The target was uridine kinase from Bacillaceae, possibly a single domain of it.

Target sequence: MDNKVIVIGAVAGGGKTTITNHLVNCFTNAKALYFDDYDFDGPNDIISWVNNGADYNDWDLQPLLADVNVLKDRYRFIIVDYPFAYQNKQLSPLIDLAVFIDTPLDIALARRILRDDQNKLTEQIFTDLGHYLDAGRDGYTQMLKCIKPNSDVVINGCQSVKAITDEIIMHMMRSNVDHC

Starting nanobody, numbered sequentially along the chain: QVQLVESGGGVVQPGRSLRLSCAASGSNYVILGMGWYRQAPGKQRELVASILTRSGITNYADSVKGRFTISRDNSKNTMYLQMNSLKPEDTAVYYCYANAVKKPQFFFGTSDQYWGQGTQVTVSS

The two are predicted to dock like this:
């Protein structure tokens, strides 16, 4: 009964997985879940989806919802690497705190390339950058418009992992008190 | 997974034309770019032509500029390489490739690269 679901959002490369991992390791009674570990039913054409208003309810998150409900019986904190904040009706009723890590798009892009593209052909990296400019950036701009302001807490993503994590923990403890 | 099937290879005389096709199939992927590499015996695989799916921006190797044209039919998810004024130096196995991201990822991550099995083009008298 005294458990909390904390969701950590950011644009890709913005730090949400790193922060989720660090935060869960701060507690013995916490467990992490990751949006990208699931094979959800959702929009087949993300570009068209963004252009048509980016309805975050077009995603069927039932597999994640099921895991959250199982973990609520076992852990005080359930920390979810999760990009939608309160915008999806399936998960929003379970969320106690939505955090958005606000990393500038250029820094997030650089971090993603350095993390993911070390063994890729130059043509592949150019393909990815071309697509980012053609369409992908619009998707992240939509997220900054609709997800960031929908979050309870917005934290500067250019800080150290420790500074970001300490700030999140402060809000987690306040939110826990507020449920008294 | 993306699966790529090339067709249109064959044996032709110098100065003639061939049209290669590459049909892409698979579920849960968005194709971001496609193109052709070729490999002659004893040589390294080299880029021939590429096309970005959305913008249509093309790139060509210097050795094929003005003779080869890459194009894409979005309705059939098929890419073509029109090869005009063929020379013996164009003899190679031609490989179709695609750079794609998995659906339904929320937004665009790093693409994975997929390859066809290759089709032989032989230009000889």
């Amino acid at each position: 009964m005294d458990n909390k679901v904390i969701v950590i959002g950011a644009v890709a490369g913005g730090g949400k997985t790193t922060i989720t991992n660090h935060l869960v390791n701060c507690f013995t009674n916490a467990k992490a879940l990751y949006f990208d570990d699931y094979d959800f039913d959702g929009p087949n054409d993300i570009i068209s989806w963004v252009n048509n208003g980016a309805d975050y309810n077009d995603w069927d998150l039932q597999p994640l919802l099921a895991d959250v409900n199982v973990l609520k019986d076992r852990y005080r904190f359930i920390i979810v690497d999760y990009p939608f904040a309160y915008q999806n009706k399936q998960l929003s009723p379970l969320i106690d705190l939505a955090v958005f890590i606000d990393t500038p798009l250029d820094i997030a892009l650089a971090r993603r390339i350095l993390r993911d593209d070390q063994n890729k052909l130059t043509e592949q990296i150019f393909t990815d950058l071309g697509h980012y400019l053609d369409a992908g950036r619009d998707g992240y701009t939509q997220m900054l418009k609709c997800i960031k302001p929908n979050s309870d807490v917005v934290i500067n993503g250019c800080q150290s992992v420790k500074a970001i994590t300490d700030e999140i923990i402060m809000h987690m403890m306040r939110s826990n008190v507020d449920h008294c | 997974q993306v699966q790529l099937v090339e067709s249109g290879g064959g044996v032709v005389q110098p100065g003639r034309s061939l049209r290669l096709s590459c049909a892409a199939s698979g579920s849960n992927y968005v194709i971001l770019g496609m193109g052709w590499y070729r490999q002659a015996p004893g040589k390294q695989r080299e880029l021939v032509a590429s096309i970005l799916t959305r913008s249509g921006i093309t790139n060509y190797a210097d050795s094929v500029k003005g003779r080869f044209t890459i194009s894409r039919d979005n309705s059939k998810n098929t890419m073509y390489l029109q090869m005009n004024s063929l020379k013996p130096e164009d003899t190679a196995v031609y490989y179709c490739y695609a750079n794609a991201v998995k659906k339904p990822q929320f937004f665009f991550g790093t693409s994975d690269q997929y390859w066809g099995q290759g089709t032989q083009v032989t230009v000889s008298s």

However plausible they sound, all the structures and binding effects here were computed, and none was measured.

## Design 1: positions 33, 104 and 110

With G33->K, P104->R and T110->Y in place, the binder was predicted to bind worse than the starting nanobody. Originally, CDR3's P104 rested against the target's F40 and W59, T110 hydrogen-bonded to the target's D116, and G33 in CDR1 only grazed the target's T127. The variant had no reliable placement, so we had no new contacts to inspect. A charged arginine may have been unwelcome beside those aromatic rings, but any of the three substitutions could have been responsible.

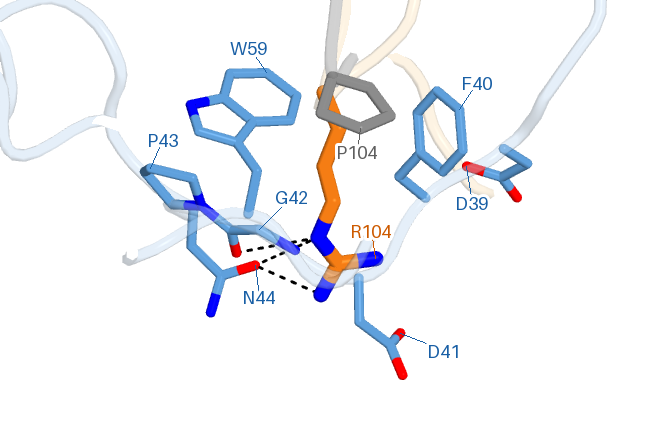
P104->R near target F40 and W59, with the old side chain in gray, the new one in orange and target residues in blue, as in all the close-ups. Each close-up shows one of several predicted models, with close polar atoms joined by dashes; the description keeps to bonds found in a majority of the models.

## Design 2: positions 106, 110 and 111

The variant carrying F106->P, T110->S and S111->R showed a loss in predicted affinity. In CDR3, F106 had lain against the target's P83, F84 and M143, while S111 had hydrogen-bonded to the target's K120, Q124 and D128. Again the modelled complex was too uncertain to read. Proline removes an aromatic surface and constrains the backbone, and arginine needs far more room than serine, so there were several possible causes.

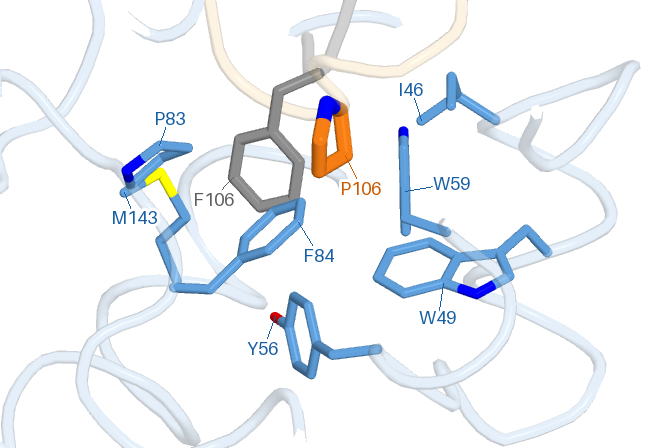
F106->P, shown with target residues including P83, F84 and M143.

## Design 3: positions 105, 106 and 107

Together, Q105->L, F106->Y and F107->L likely left complex formation about unaffected. The binder did move, though. L105 met the target's F35, D36 and P83, and Y106 moved to the target's V50. F107 had spanned the target's I46, W49, V50, G139, Y140 and M143, whereas leucine reached just Y56 and G139. Elsewhere, the binder's R54 formed a salt bridge with the target's D138. Gains and losses may have cancelled, and we kept the starting design.

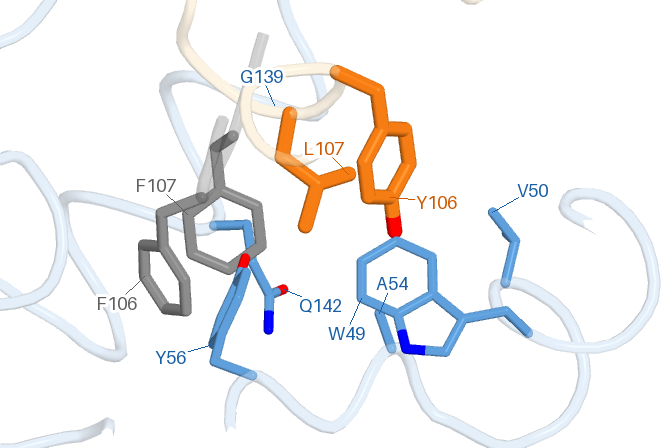
F107->L and F106->Y near target W49, V50, Y56 and G139, with the old binder laid onto the new pose.

## Design 4: positions 103, 106 and 110

The binder with K103->Q, F106->Y and T110->Y was expected to bind about as tightly as the best design so far. The pose changed here too. Position 103 traded the target's N44 for I46 and W59. Y106 settled among the target's I46, I47, A135, G136 and G139, hydrogen-bonding to the A135 backbone. Y110 gave up threonine's bond to the target's D116 and leaned on A12 and R112 instead. With no net predicted gain, none of this was carried forward.

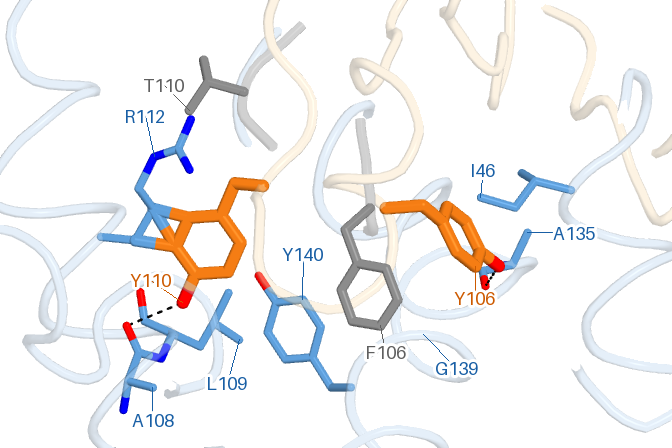
F106->Y and T110->Y, shown with target I46, R112, A135 and G139.

## Design 5: position 55

From what the model said, S55->Y likely had little effect on binding. This CDR2 serine only brushed the target's D134, and tyrosine did no more. The neighbouring R54 gained a salt bridge to D134, while the binder's P104 lost touch with the target's W59. At the rim of the interface, a larger ring apparently found little to cover, so serine stayed.

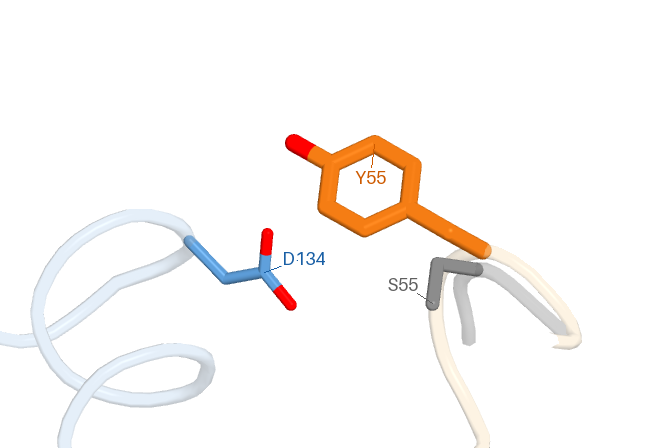
S55->Y beside target D134, with the old binder laid onto the new pose.

## Design 6: positions 32, 33 and 106

Swapping in L32->T, G33->Y and F106->A gave a weaker binder in the prediction. L32 in CDR1 had rested on the target's H131, and F106 on the hydrophobic surface around the target's F84. Both side chains shrank, while position 33 gained a large ring. No trustworthy pose emerged, so lost hydrophobic contact and new crowding both remained guesses.

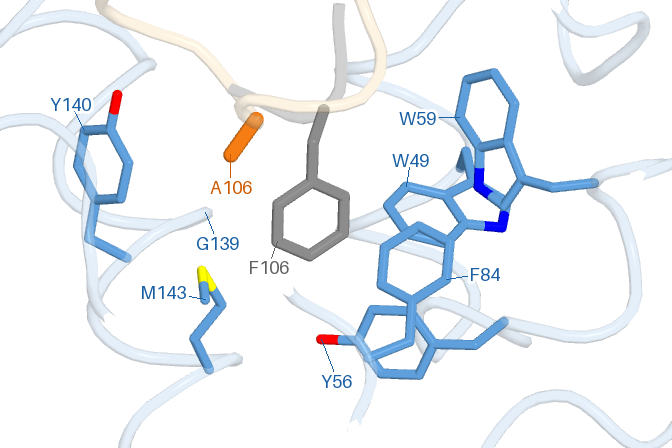
F106->A, shown with target residues including W59, F84 and M143.

## Design 7: positions 99, 107 and 111

With N99->S, F107->I and S111->D, the binder plausibly bound about the same, by the model's account. N99 had been only loosely engaged, and serine found a hydrogen bond to the target's H131. I107 kept the target's W49, V50 and G139 but covered less than phenylalanine had. D111 lost serine's hydrogen bonds and put a negative charge near the target's D128. New bonds from the binder's R54 to the target's D134 may have helped offset this. We kept none of these substitutions.

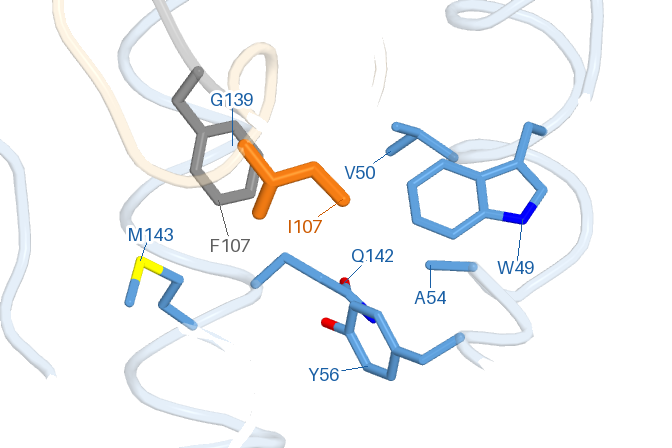
F107->I, shown with target W49, V50, G139 and M143.

## Design 8: position 104

The single substitution P104->F brought a large gain in predicted affinity. Proline had touched the target's F40 and W59. Phenylalanine kept those, extended to F35, Y38 and D39, and hydrogen-bonded through its backbone to the target's Y56. This part of the target is rich in aromatic residues, and a broad ring probably filled it better than compact proline. Elsewhere, the binder's N99 gained a hydrogen bond to the target's E123, although T110 left the target's D116. This became the best design so far.

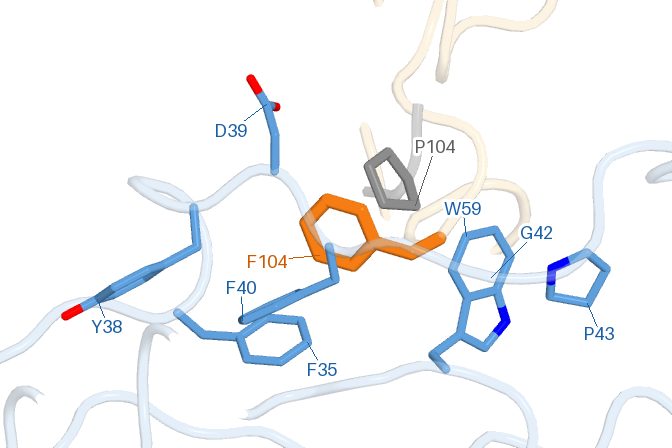
P104->F among target F35, Y38, D39, F40 and W59.

## Design 9: position 99

On that background, N99->F was predicted to strongly disfavor complex formation. Asparagine had been hydrogen-bonding to the target's E123 and T127. Phenylalanine lay against E123, Q124 and T127 but could not make those bonds, and the binder's Y97 also lost its bond to E123. In this setting, the ring may have covered a charged group while leaving it short of polar partners. We retained N99.

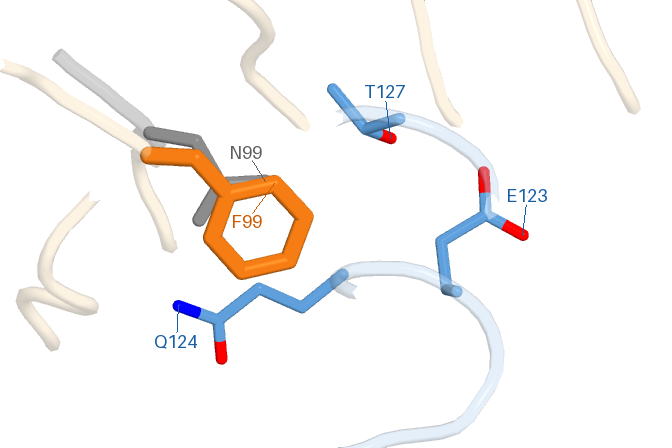
N99->F beside target E123, Q124 and T127.

## Design 10: positions 106, 109 and 112

The binder with F106->Y, G109->Q and D112->E was expected to bind much less tightly than the best design so far. By then F106 sat against the target's I46, V50, H131 and A135, with a backbone hydrogen bond to H131. In the variant the pose shifted, and Y106 lay over toward the target's W49, Y56, W59 and F84. Q109 merely skimmed the target's D36, and position 112 remained marginal. The binder's K102 and K103 also lost bonds to the target backbone. Replacing a flexible glycine might have reshaped CDR3, but this design could not separate the causes, and we set it aside.

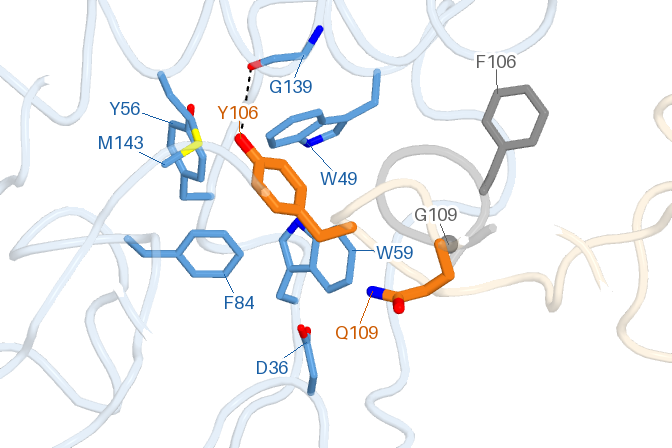
F106->Y and G109->Q near target D36, W49, Y56, W59 and F84, with the old binder laid onto the new pose.

## Design 11: position 106

According to the model, F106->Y alone likely enhanced binding. Tyrosine kept the same target partners, I46, V50, H131 and A135, and the backbone bond to H131. Those contacts did not explain the gain, though the binder's R54 picked up a bond to the target's D134 backbone and T110 reached the target's D128. We carried Y106 forward alongside F104. The comparison also pointed to G109->Q, D112->E or both as the source of the previous design's loss.

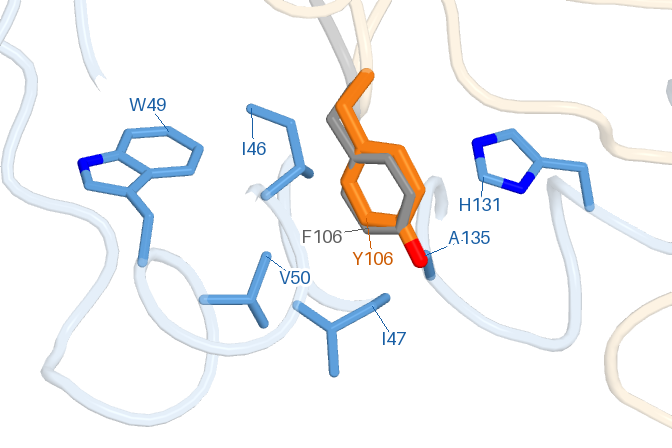
F106->Y among target I46, V50, H131 and A135.

## Design 12: position 97

Swapping in Y97->N left a much weaker predicted binder. At the base of CDR3, tyrosine had both lain against the target's E123 and hydrogen-bonded to it. Asparagine, also polar but much shorter, only just reached the target's Q124. The pose shifted, and the binder's Y37 and N99 lost their contacts with E123 as well. Tyrosine's reach probably helped hold this side of the interface together, and we kept it.

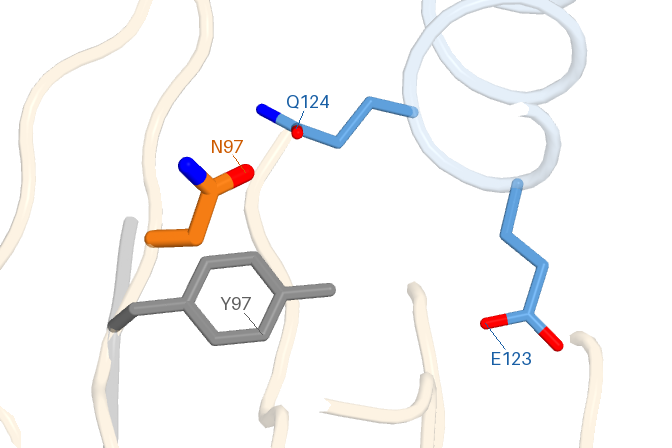
Y97->N near target E123 and Q124.

## Design 13: positions 32, 97 and 112

With L32->K, Y97->F and D112->E, the model suggested far worse binding. Lysine put a charge where leucine had rested on the target's H131, and phenylalanine lacked the hydroxyl that bonded to the target's E123. The variant could not be placed reliably. The result was consistent with a need for that hydroxyl, although the other two substitutions could equally have contributed. The best design so far was unchanged.

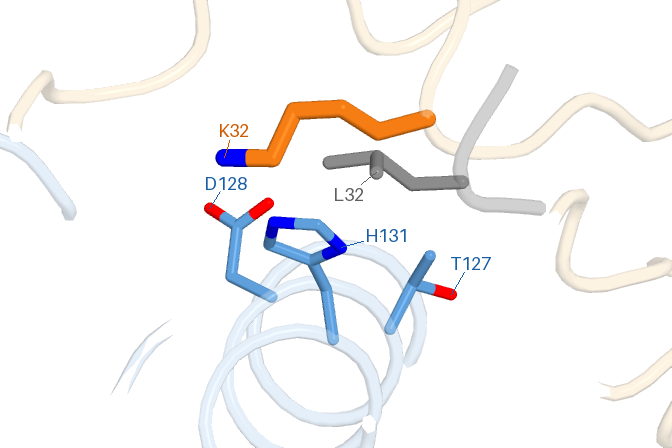
L32->K near target T127, D128 and H131.

## Design 14: positions 28, 33 and 99

The variant combining N28->R, G33->L and N99->F showed a gain in predicted affinity. N28 in CDR1 had made no lasting contact, whereas arginine formed salt bridges with the target's D39 and D41 and hydrogen bonds to the backbone of D39 and F40. That is a natural match for an acidic loop. L33 reached the target's E123, and F99 exchanged asparagine's hydrogen bonds for contact with the target's L121, E123, Q124 and T127.

Remember that N99->F had been costly on its own, before Y106 was present. This time the binder's Y97 kept its bond to E123 and S50 added another, which may have made the ring acceptable. We could not credit any one substitution, and all three went forward.

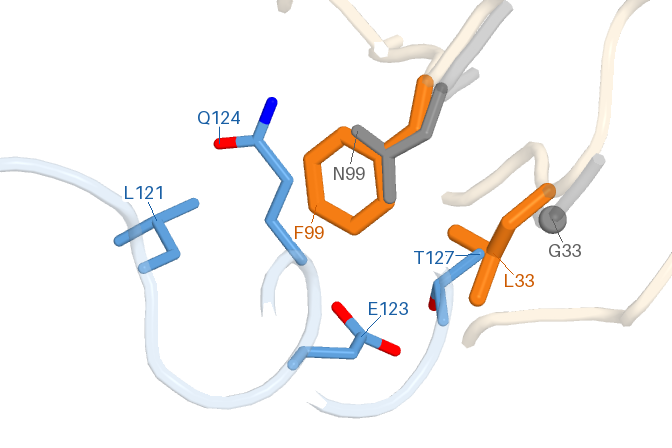
N99->F and G33->L beside target L121, E123, Q124 and T127.

## Design 15: position 52

L52->G was predicted to leave complex formation about unaffected. By this stage the CDR2 leucine was only glancing off the target's T127, and glycine made no persistent contact. There was apparently little to lose, and leucine stayed.

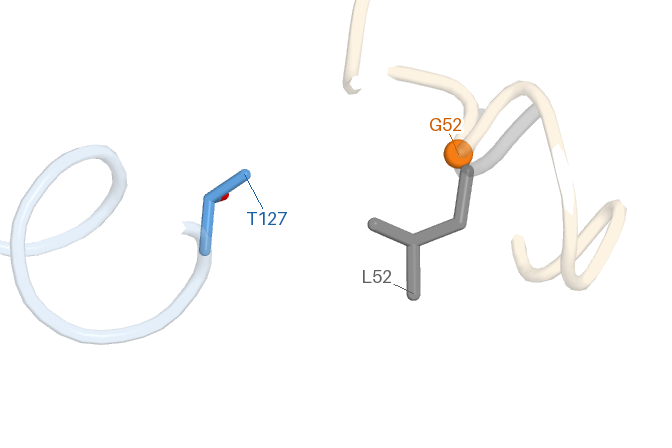
L52->G beside target T127.

## What the predictions favored

The best design overall was design 14, carrying N28->R, G33->L, N99->F, P104->F and F106->Y. It had a confidently modelled interface and was predicted to bind far better than the starting nanobody.

Final sequence: QVQLVESGGGVVQPGRSLRLSCAASGSRYVILLMGWYRQAPGKQRELVASILTRSGITNYADSVKGRFTISRDNSKNTMYLQMNSLKPEDTAVYYCYAFAVKKFQYFFGTSDQYWGQGTQVTVSS

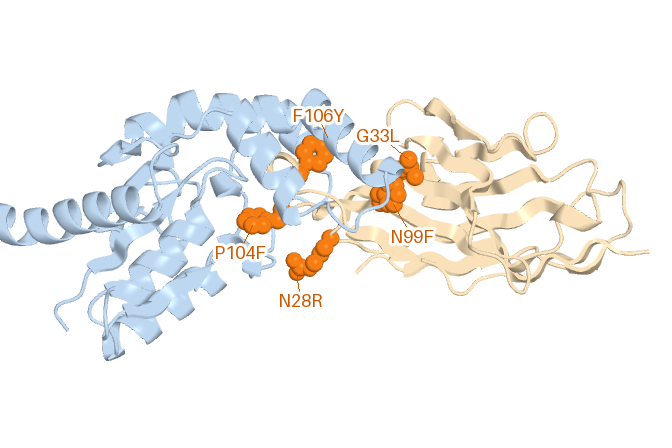
The whole final complex, with the target in pale blue, the binder in pale orange and the side chains that differ from the start as orange spheres.

Above all, the predictions favored aromatic side chains in CDR3. The clearest case was the binder's F104, against the target's F35, F40 and W59. Tyrosine was preferred to phenylalanine at 106, beside the target's I46, V50, H131 and A135. The binder's F107 and F108 covered the surface around the target's W49, Y56, G139 and Y140, though smaller hydrophobic residues at 107 were tolerated in combinations.

Around that core, they favored well-placed polar partners: the binder's Y97 for the target's E123, and its small S111 for Q124 and D128. In CDR1, arginine at 28 faced the target's D39 and D41, and leucines at 32 and 33 lay along the helix bearing E123, T127 and H131, although none was tested alone.

The changes to avoid, on these predictions, were shortening Y97, introducing F99 without other partners for the target's E123, and making G109->Q and D112->E together. Proline or alanine at 106 appeared only in combinations that fared worse, while the substitutions tried at binder positions 52 and 55 made little difference.